# Designing a minibinder against a Mycoplasmopsis felis HNH protein

A tyrosine stands out in this site, offering both an aromatic face to pack against and a hydroxyl for hydrogen bonding. It belongs to the target, an HNH endonuclease signature motif containing protein from Mycoplasmopsis felis. All structures and binding outcomes here are computed, not measured.

Target sequence, possibly one domain of the protein: MIRKQNLLKLNILNKYFDFIDILECFACNYNISNNLITSHIHRHSDIKKELLNNEITYNDGIRNTTSGDNGFLLCPNHDKEFEKGYIYFDLNEFKFKVNQNYQNSFTHKQWMKLENNLINKFNKKDFPILVNNNFRRNIDKHLKRINKI

Starting design, a helical minibinder of 92 residues: SLEEEAAERIAERFGEDPEDALEVMGDMLSQFSEMMAEEGVEGDEDLEREYMDLQVDIAEKNPALQLDVIDALDEADSVEELLERLREIRDQ

Backbone model:
Amino acid sequence: MIRKQNLLKLNILNKYFDFIDILECFACNYNISNNLITSHIHRHSDIKKELLNNEITYNDGIRNTTSGDNGFLLCPNHDKEFEKGYIYFDLNEFKFKVNQNYQNSFTHKQWMKLENNLINKFNKKDFPILVNNNFRRNIDKHLKRINKI
Amino acid sequence: SLEEEAAERIAERFGEDPEDALEVMGDMLSQFSEMMAEEGVEGDEDLEREYMDLQVDIAEKNPALQLDVIDALDEADSVEELLERLREIRDQ
């Protein structure tokens, strides 16, 4: 019997396996794949609040909890930075970027490390396939939570 | 079928598309069936019914708790552990 993987992780893998190296962090070349974190774009706890408050339909909320449009595979450092909003995903440039709103929260050395540790893994030609309304909505939710928009 | 019965309850409870509800309930049952197969109890209709009734009861009571059901499906090491966790969630 093959043990079942996390549902969100499986759906992220299915979305991205033809487009990027899914054994690495989506934001850099970290390649200890067993240490990759399955990160929600729009947080599990926020979907829970939306369901409780009738802000989304039941079916949409449950689907989005495990949707490949609602997650990235990130190394532990980028997972934390994404959660805190130090990095974000920019739909216009189709890549992860450092959040300039936090530039003054870091020393120059720390800031340069934050910038230099991002490596673009996404190809703009894949934008029409990978970016759908669900993905946009989830990215917008993350950006609003971190006060970027 | 069990997923059709569950889907009718969900669609009625939330006023939503029955075909969407059927897809969601089918996925929920499929995940449980995989766990049953791992333990050699594939096709145990009593277990399938208990599971589906529990998770639908939870969803009808509080749809936000359904995310706890999904977490339990990912985390539980056995069918019995899963059902115990669902009973605890139901009884909150």

Each candidate makes one mutation in the best design so far.

## 1. Phenylalanine in place of Met28

Here phenylalanine replaces Met28, which sits in binder helix 2 without a steady target contact. Predicted binding is greatly diminished. The ring packs against target Ile62, and the backbone of binder Leu67 gains a hydrogen bond to target His44. These gains don't explain the loss.

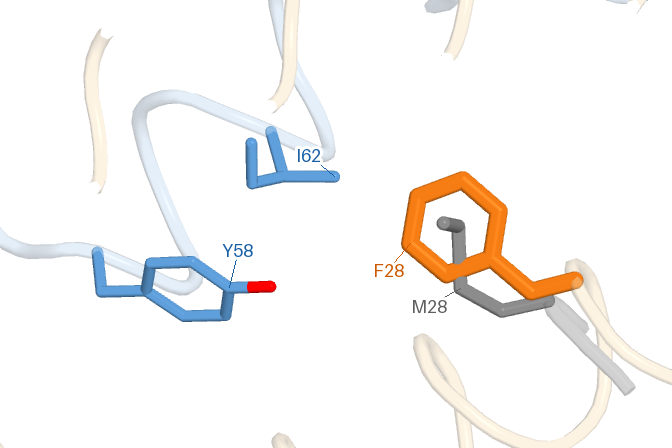
Phenylalanine in place of Met28 near target Tyr58 and Ile62, with the old side chain gray, the new one orange and target residues blue. These views use one predicted model apiece and draw its polar contacts as dashes; the text goes by what most predictions agree on, which may be fewer bonds.

## 2. Aspartate in place of Glu16

Glu16, in a binder loop, lies against target Thr57 and Tyr58 and hydrogen-bonds to Asn59 and the backbone of Tyr58 and Asn59. Introducing aspartate severely impairs predicted binding. No reliable bound arrangement emerges. Shorter reach may matter in this particular design, but that is a guess.

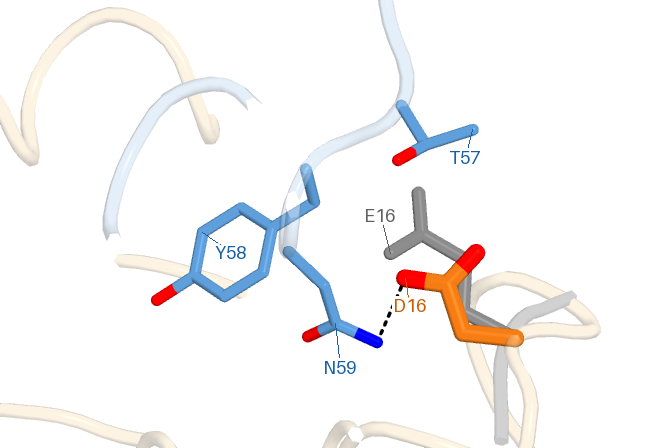
Aspartate in place of Glu16, with target Thr57, Tyr58 and Asn59.

## 3. Serine in place of Gln66

Gln66, in binder helix 4, hydrogen-bonds to target Tyr58 and touches both it and Ile62. Compared with the starting design, the serine version shows a gain in predicted affinity. Serine keeps both interactions with Tyr58, while binder Ile70 takes over the contact with Ile62. The smaller side chain probably lets these hydrophobic residues meet. Ser66 is carried forward.

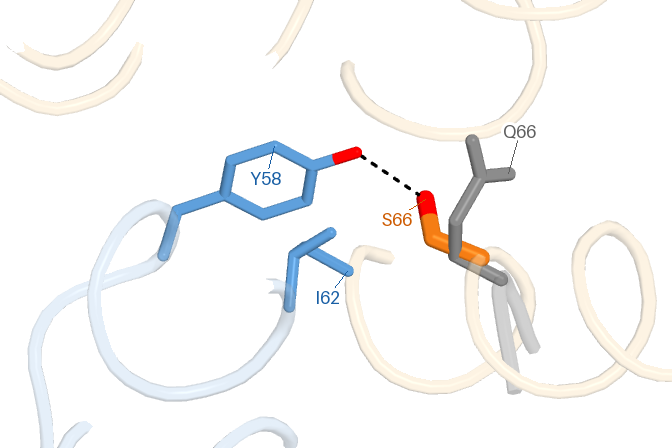
Serine in place of Gln66, with target Tyr58 and Ile62.

## 4. Glutamine in place of Asp68

Asp68, in binder helix 4, forms a salt bridge with target Lys48. Set against the best design so far, the glutamine variant is far inferior in predicted binding. Glutamine only grazes the lysine, and binder Ile70 loses target Thr65, though binder Asp74 picks up Gln5. The missing negative charge is the likely cause.

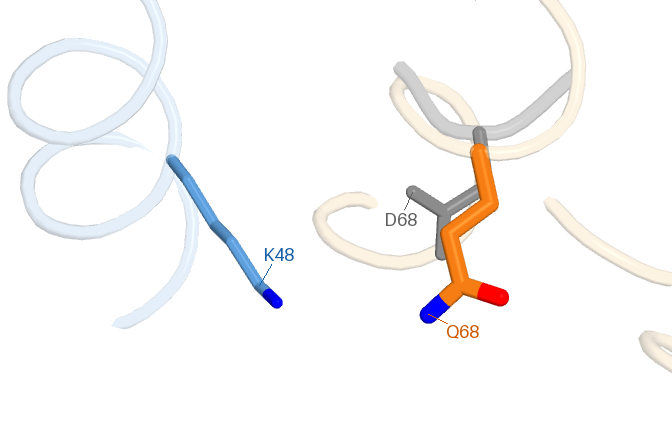
Glutamine in place of Asp68, with target Lys48.

## 5. Asparagine in place of Leu67

This candidate puts asparagine at binder position 67 in helix 4, where leucine nestles among target His44, Ile47, Lys48 and Thr65. Modelled binding is sharply diminished, and the binder finds no dependable placement. A polar amide is presumably costly to bury where leucine's hydrocarbon sat.

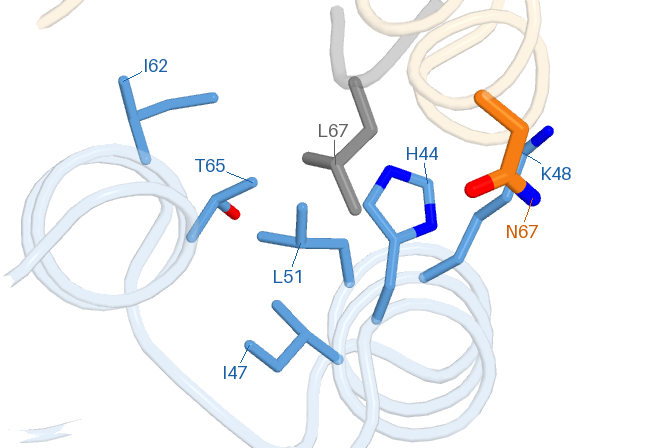
Asparagine in place of Leu67, laid onto the earlier design's pose, with target His44, Ile47, Lys48 and Thr65.

## 6. Proline in place of Asp74

In the best design so far, Asp74 of helix 4 rests against target Asn6 and Leu7 and hydrogen-bonds to the Leu7 backbone. Introducing proline impairs predicted binding. Proline touches target Lys4 instead, binder Met35 and Leu73 engage target Arg3, and binder Ile70 loses Thr65. These contacts apparently don't replace what the small polar aspartate provided.

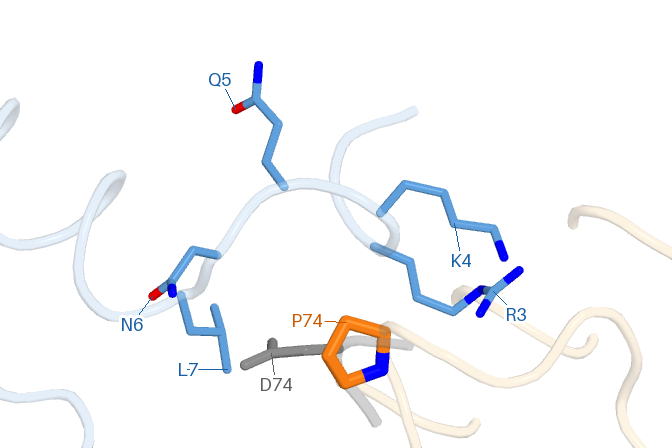
Proline in place of Asp74, with target Arg3 through Leu7.

## 7. Tyrosine in place of Asp74

Next, tyrosine replaces the same aspartate beside target Asn6 and Leu7. This binder shows a loss of predicted affinity. The ring lies against target Arg3 and Lys4, binder Asp71 gains packing on His44, and binder Ala64 loses Lys48. Both replacements give up Asn6 and Leu7 and remove an acid near basic target residues, and either change could contribute.

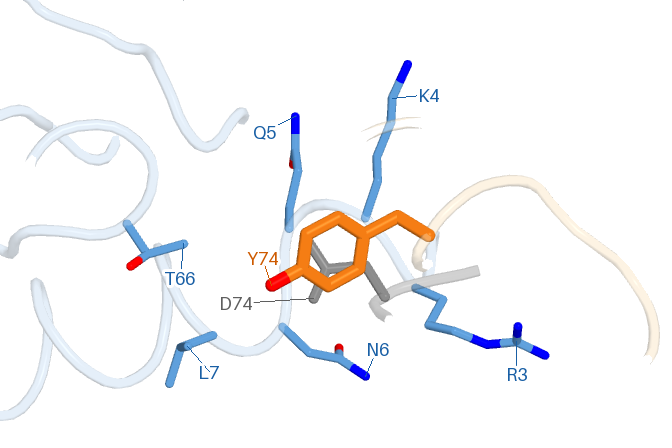
Tyrosine in place of Asp74, with target Arg3 through Leu7 and Thr66.

## 8. Aspartate in place of Glu16, with Ser66 present

Aspartate again replaces the loop glutamate that grips target Thr57, Tyr58 and Asn59. Set against the best design so far, its predicted binding is essentially indistinguishable. Aspartate keeps the backbone hydrogen bonds and touches Thr57 and Asn59. Binder Pro63 gains target Leu51, while binder Asp74 loses its bond to Leu7.

Only Ser66 separates this from candidate 2, so the shorter acid's cost seems to depend on the rest of the interface. Glu16 stays.

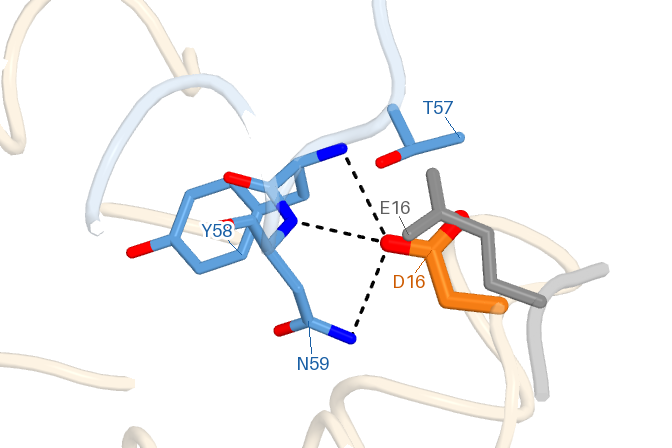
Aspartate in place of Glu16, with target Thr57, Tyr58 and Asn59.

## 9. Glutamine in place of Glu39

Here glutamine replaces Glu39, a binder helix 2 residue with no lasting target contact. Predicted binding is practically unaffected. Glutamine makes no lasting contact either, so this charge probably contributes little. Glu39 is kept.

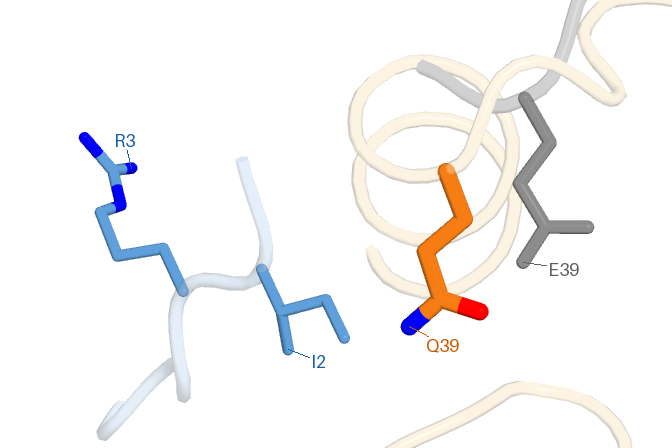
Glutamine in place of Glu39, with target Ile2 and Arg3.

## 10. Proline in place of Ala59

Ala59, in binder helix 3, sits against target Tyr58. Introducing proline badly impairs modelled binding. Proline still touches the tyrosine, but the binder shifts. Its Glu16 loses packing on target Thr57 and Tyr58, and new contacts form, including binder Gln31 with target Asn11. Proline lacks the amide hydrogen that helices rely on, so it may distort this one.

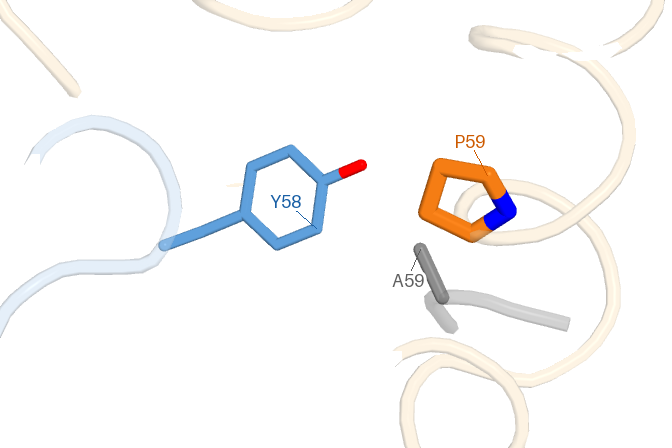
Proline in place of Ala59, with target Tyr58.

## 11. Isoleucine in place of Leu67

Isoleucine now replaces the binder leucine held by target His44, Ile47, Lys48 and Thr65. This candidate shows no real change in predicted affinity. It keeps His44 and Lys48 and trades Ile47 and Thr65 for Leu51, while binder Asp74 loses its bond to Leu7. Hydrophobic bulk seems to matter more here than exact shape. Leu67 stays.

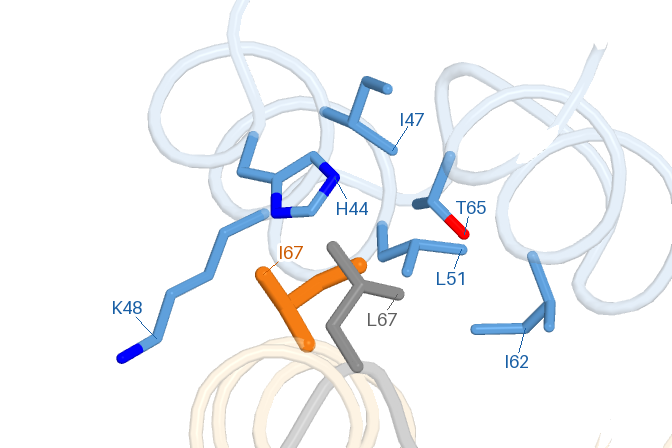
Isoleucine in place of Leu67, with target His44, Ile47, Lys48, Leu51 and Thr65.

## 12. Phenylalanine in place of Met25

Met25, in binder helix 2, only brushes target Tyr58. Set against the best design so far, the phenylalanine variant has far inferior predicted binding. Its ring does pack against Tyr58, so the contacts offer no explanation. A rigid ring might fit poorly among the binder's own helices.

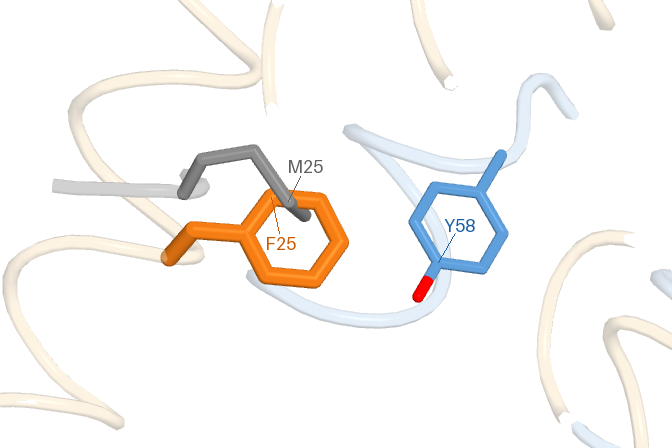
Phenylalanine in place of Met25, with target Tyr58.

## 13. Valine in place of Ala21

Here valine replaces Ala21 of binder helix 2, which is just within reach of target Asn59. Computed binding is diminished. Valine merely skims target Tyr58 and Asn59. Binder Met25 and Glu23 gain packing, but Glu16 loses its hydrogen bond to Asn59, and Asp20 loses packing on Asn59 and Arg63. The branched, nonpolar side chain probably crowds this polar cluster.

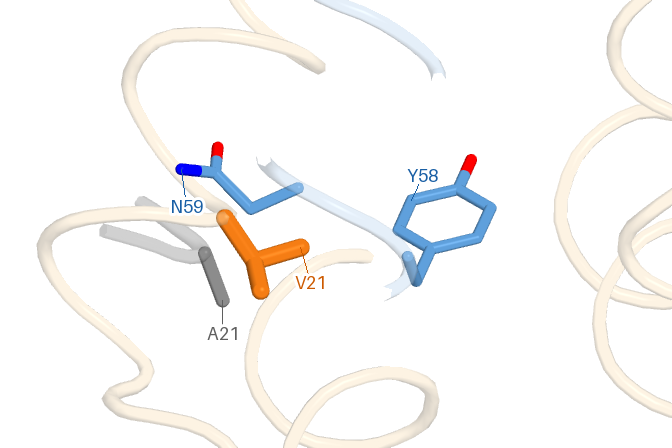
Valine in place of Ala21, with target Tyr58 and Asn59.

## 14. Serine in place of Ala21

The same alanine at the edge of target Asn59 now becomes serine. This mutation improves predicted binding. Ser21 hydrogen-bonds to Asn59, as does binder Asp20, and binder Glu16 gains packing there. A small hydroxyl seems to suit the asparagine, even though Asp20 loses packing on target Arg63 and approaches the like-charged Asp60. Ser21 is carried forward alongside Ser66.

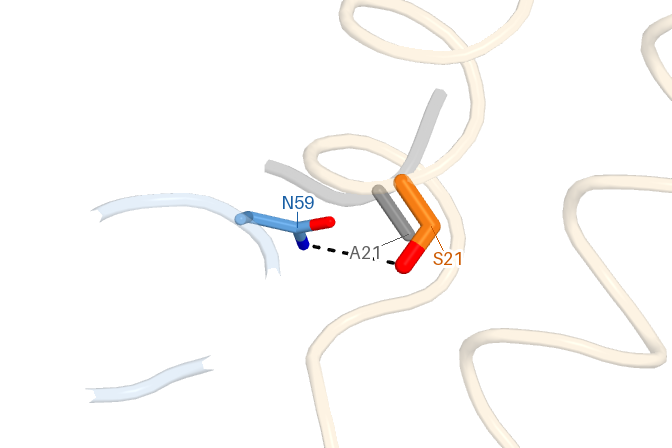
Serine in place of Ala21, with target Asn59.

## 15. Serine in place of Leu67

Serine next replaces the binder leucine among target His44, Ile47, Lys48 and Thr65. Compared with the best design so far, this binder shows a large loss of predicted affinity, and no trustworthy complex emerges. Together with the asparagine and isoleucine results, this suggests that the position needs a sizeable nonpolar side chain.

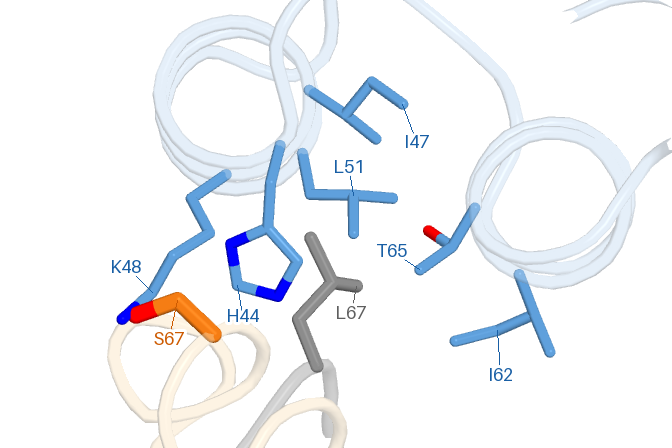
Serine in place of Leu67, laid onto the earlier design's pose, with target His44, Ile47, Lys48 and Thr65.

## 16. Arginine in place of Glu38

Glu38, in binder helix 2, has only glancing contact with target Met1, Ile2 and Arg3. The arginine variant's predicted binding is about level with the best design so far. Arginine leans on Ile2, and the backbone of binder Ala76 hydrogen-bonds to target Lys4. This edge of the interface appears tolerant even of charge reversal. Glu38 remains.

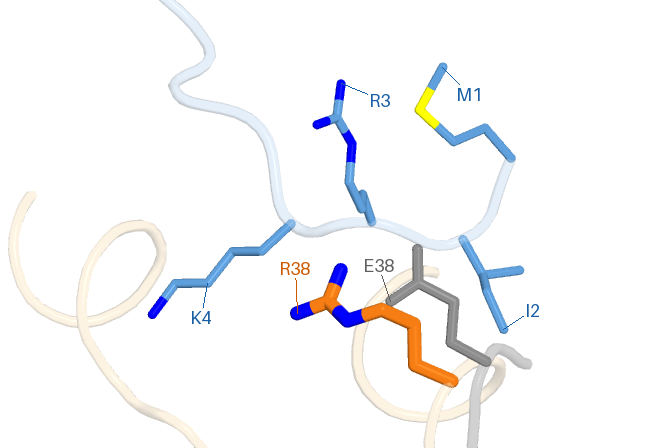
Arginine in place of Glu38, with target Met1 through Lys4.

## 17. Glutamine in place of Phe14

Here glutamine replaces Phe14, the binder helix 1 ring that packs against target Tyr58. Predicted binding is greatly diminished. Glutamine hardly reaches the tyrosine, and binder Ser66 loses its hydrogen bond to it. New packing by binder Met25 and Leu67 doesn't compensate. The phenyl ring likely both covers Tyr58 and positions it for Ser66.

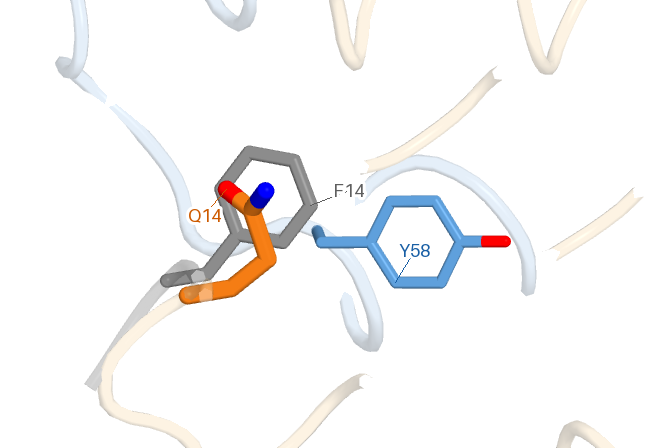
Glutamine in place of Phe14, with target Tyr58.

## 18. Tryptophan in place of Asp20

Asp20, in binder helix 2, hydrogen-bonds to target Asn59 and forms a salt bridge with Arg63, close to the negatively charged Asp60. Introducing tryptophan strongly impairs predicted binding. The ring lies against Arg63, but both polar bonds disappear, and binder Ile70 loses target Thr65. Those bonds probably outweigh any repulsion from Asp60.

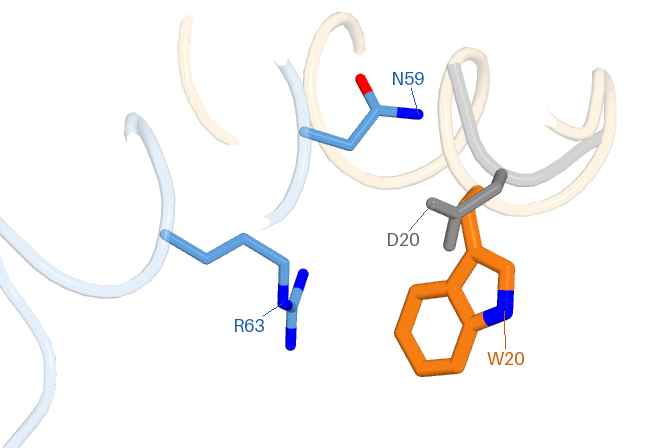
Tryptophan in place of Asp20, with target Asn59 and Arg63.

## The resulting design

The best design overall is candidate 14, with serine in place of both Ala21 and Gln66. Its interface is modelled with confidence, and its predicted binding is far better than the starting design's.

Final sequence: SLEEEAAERIAERFGEDPEDSLEVMGDMLSQFSEMMAEEGVEGDEDLEREYMDLQVDIAEKNPALSLDVIDALDEADSVEELLERLREIRDQ

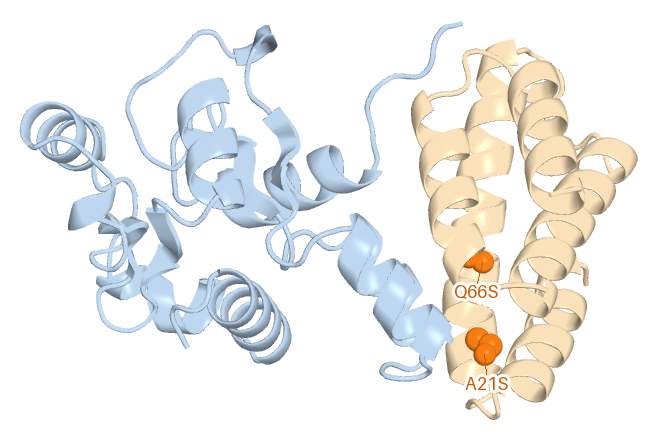
The whole final complex, with the target pale blue, the binder pale orange and the side chains that differ from the start as orange spheres.

## What this target wants from a binder

The predictions favor surrounding target Tyr58 with binder Ile10, Phe14, Ala59 and Pro63, plus a small hydrogen-bonding serine at position 66 that leaves room for Ile70 to reach target Ile62. Beside target His44 and Lys48, they favor leucine or isoleucine at binder position 67 and an acid at 68.

Around target Asn59 and Arg63, they favor polar partners: glutamate at binder position 16 (aspartate is tolerated with Ser66), aspartate at 20 and serine at 21. Binder Asp74 is preferred beside target Asn6 and Leu7, while positions 38 and 39 look forgiving.

They disfavor polar residues at binder positions 14 and 67, proline at 59 or 74, valine at 21, and aromatic rings at 20, 25, 28 or 74, even when the ring makes a new contact.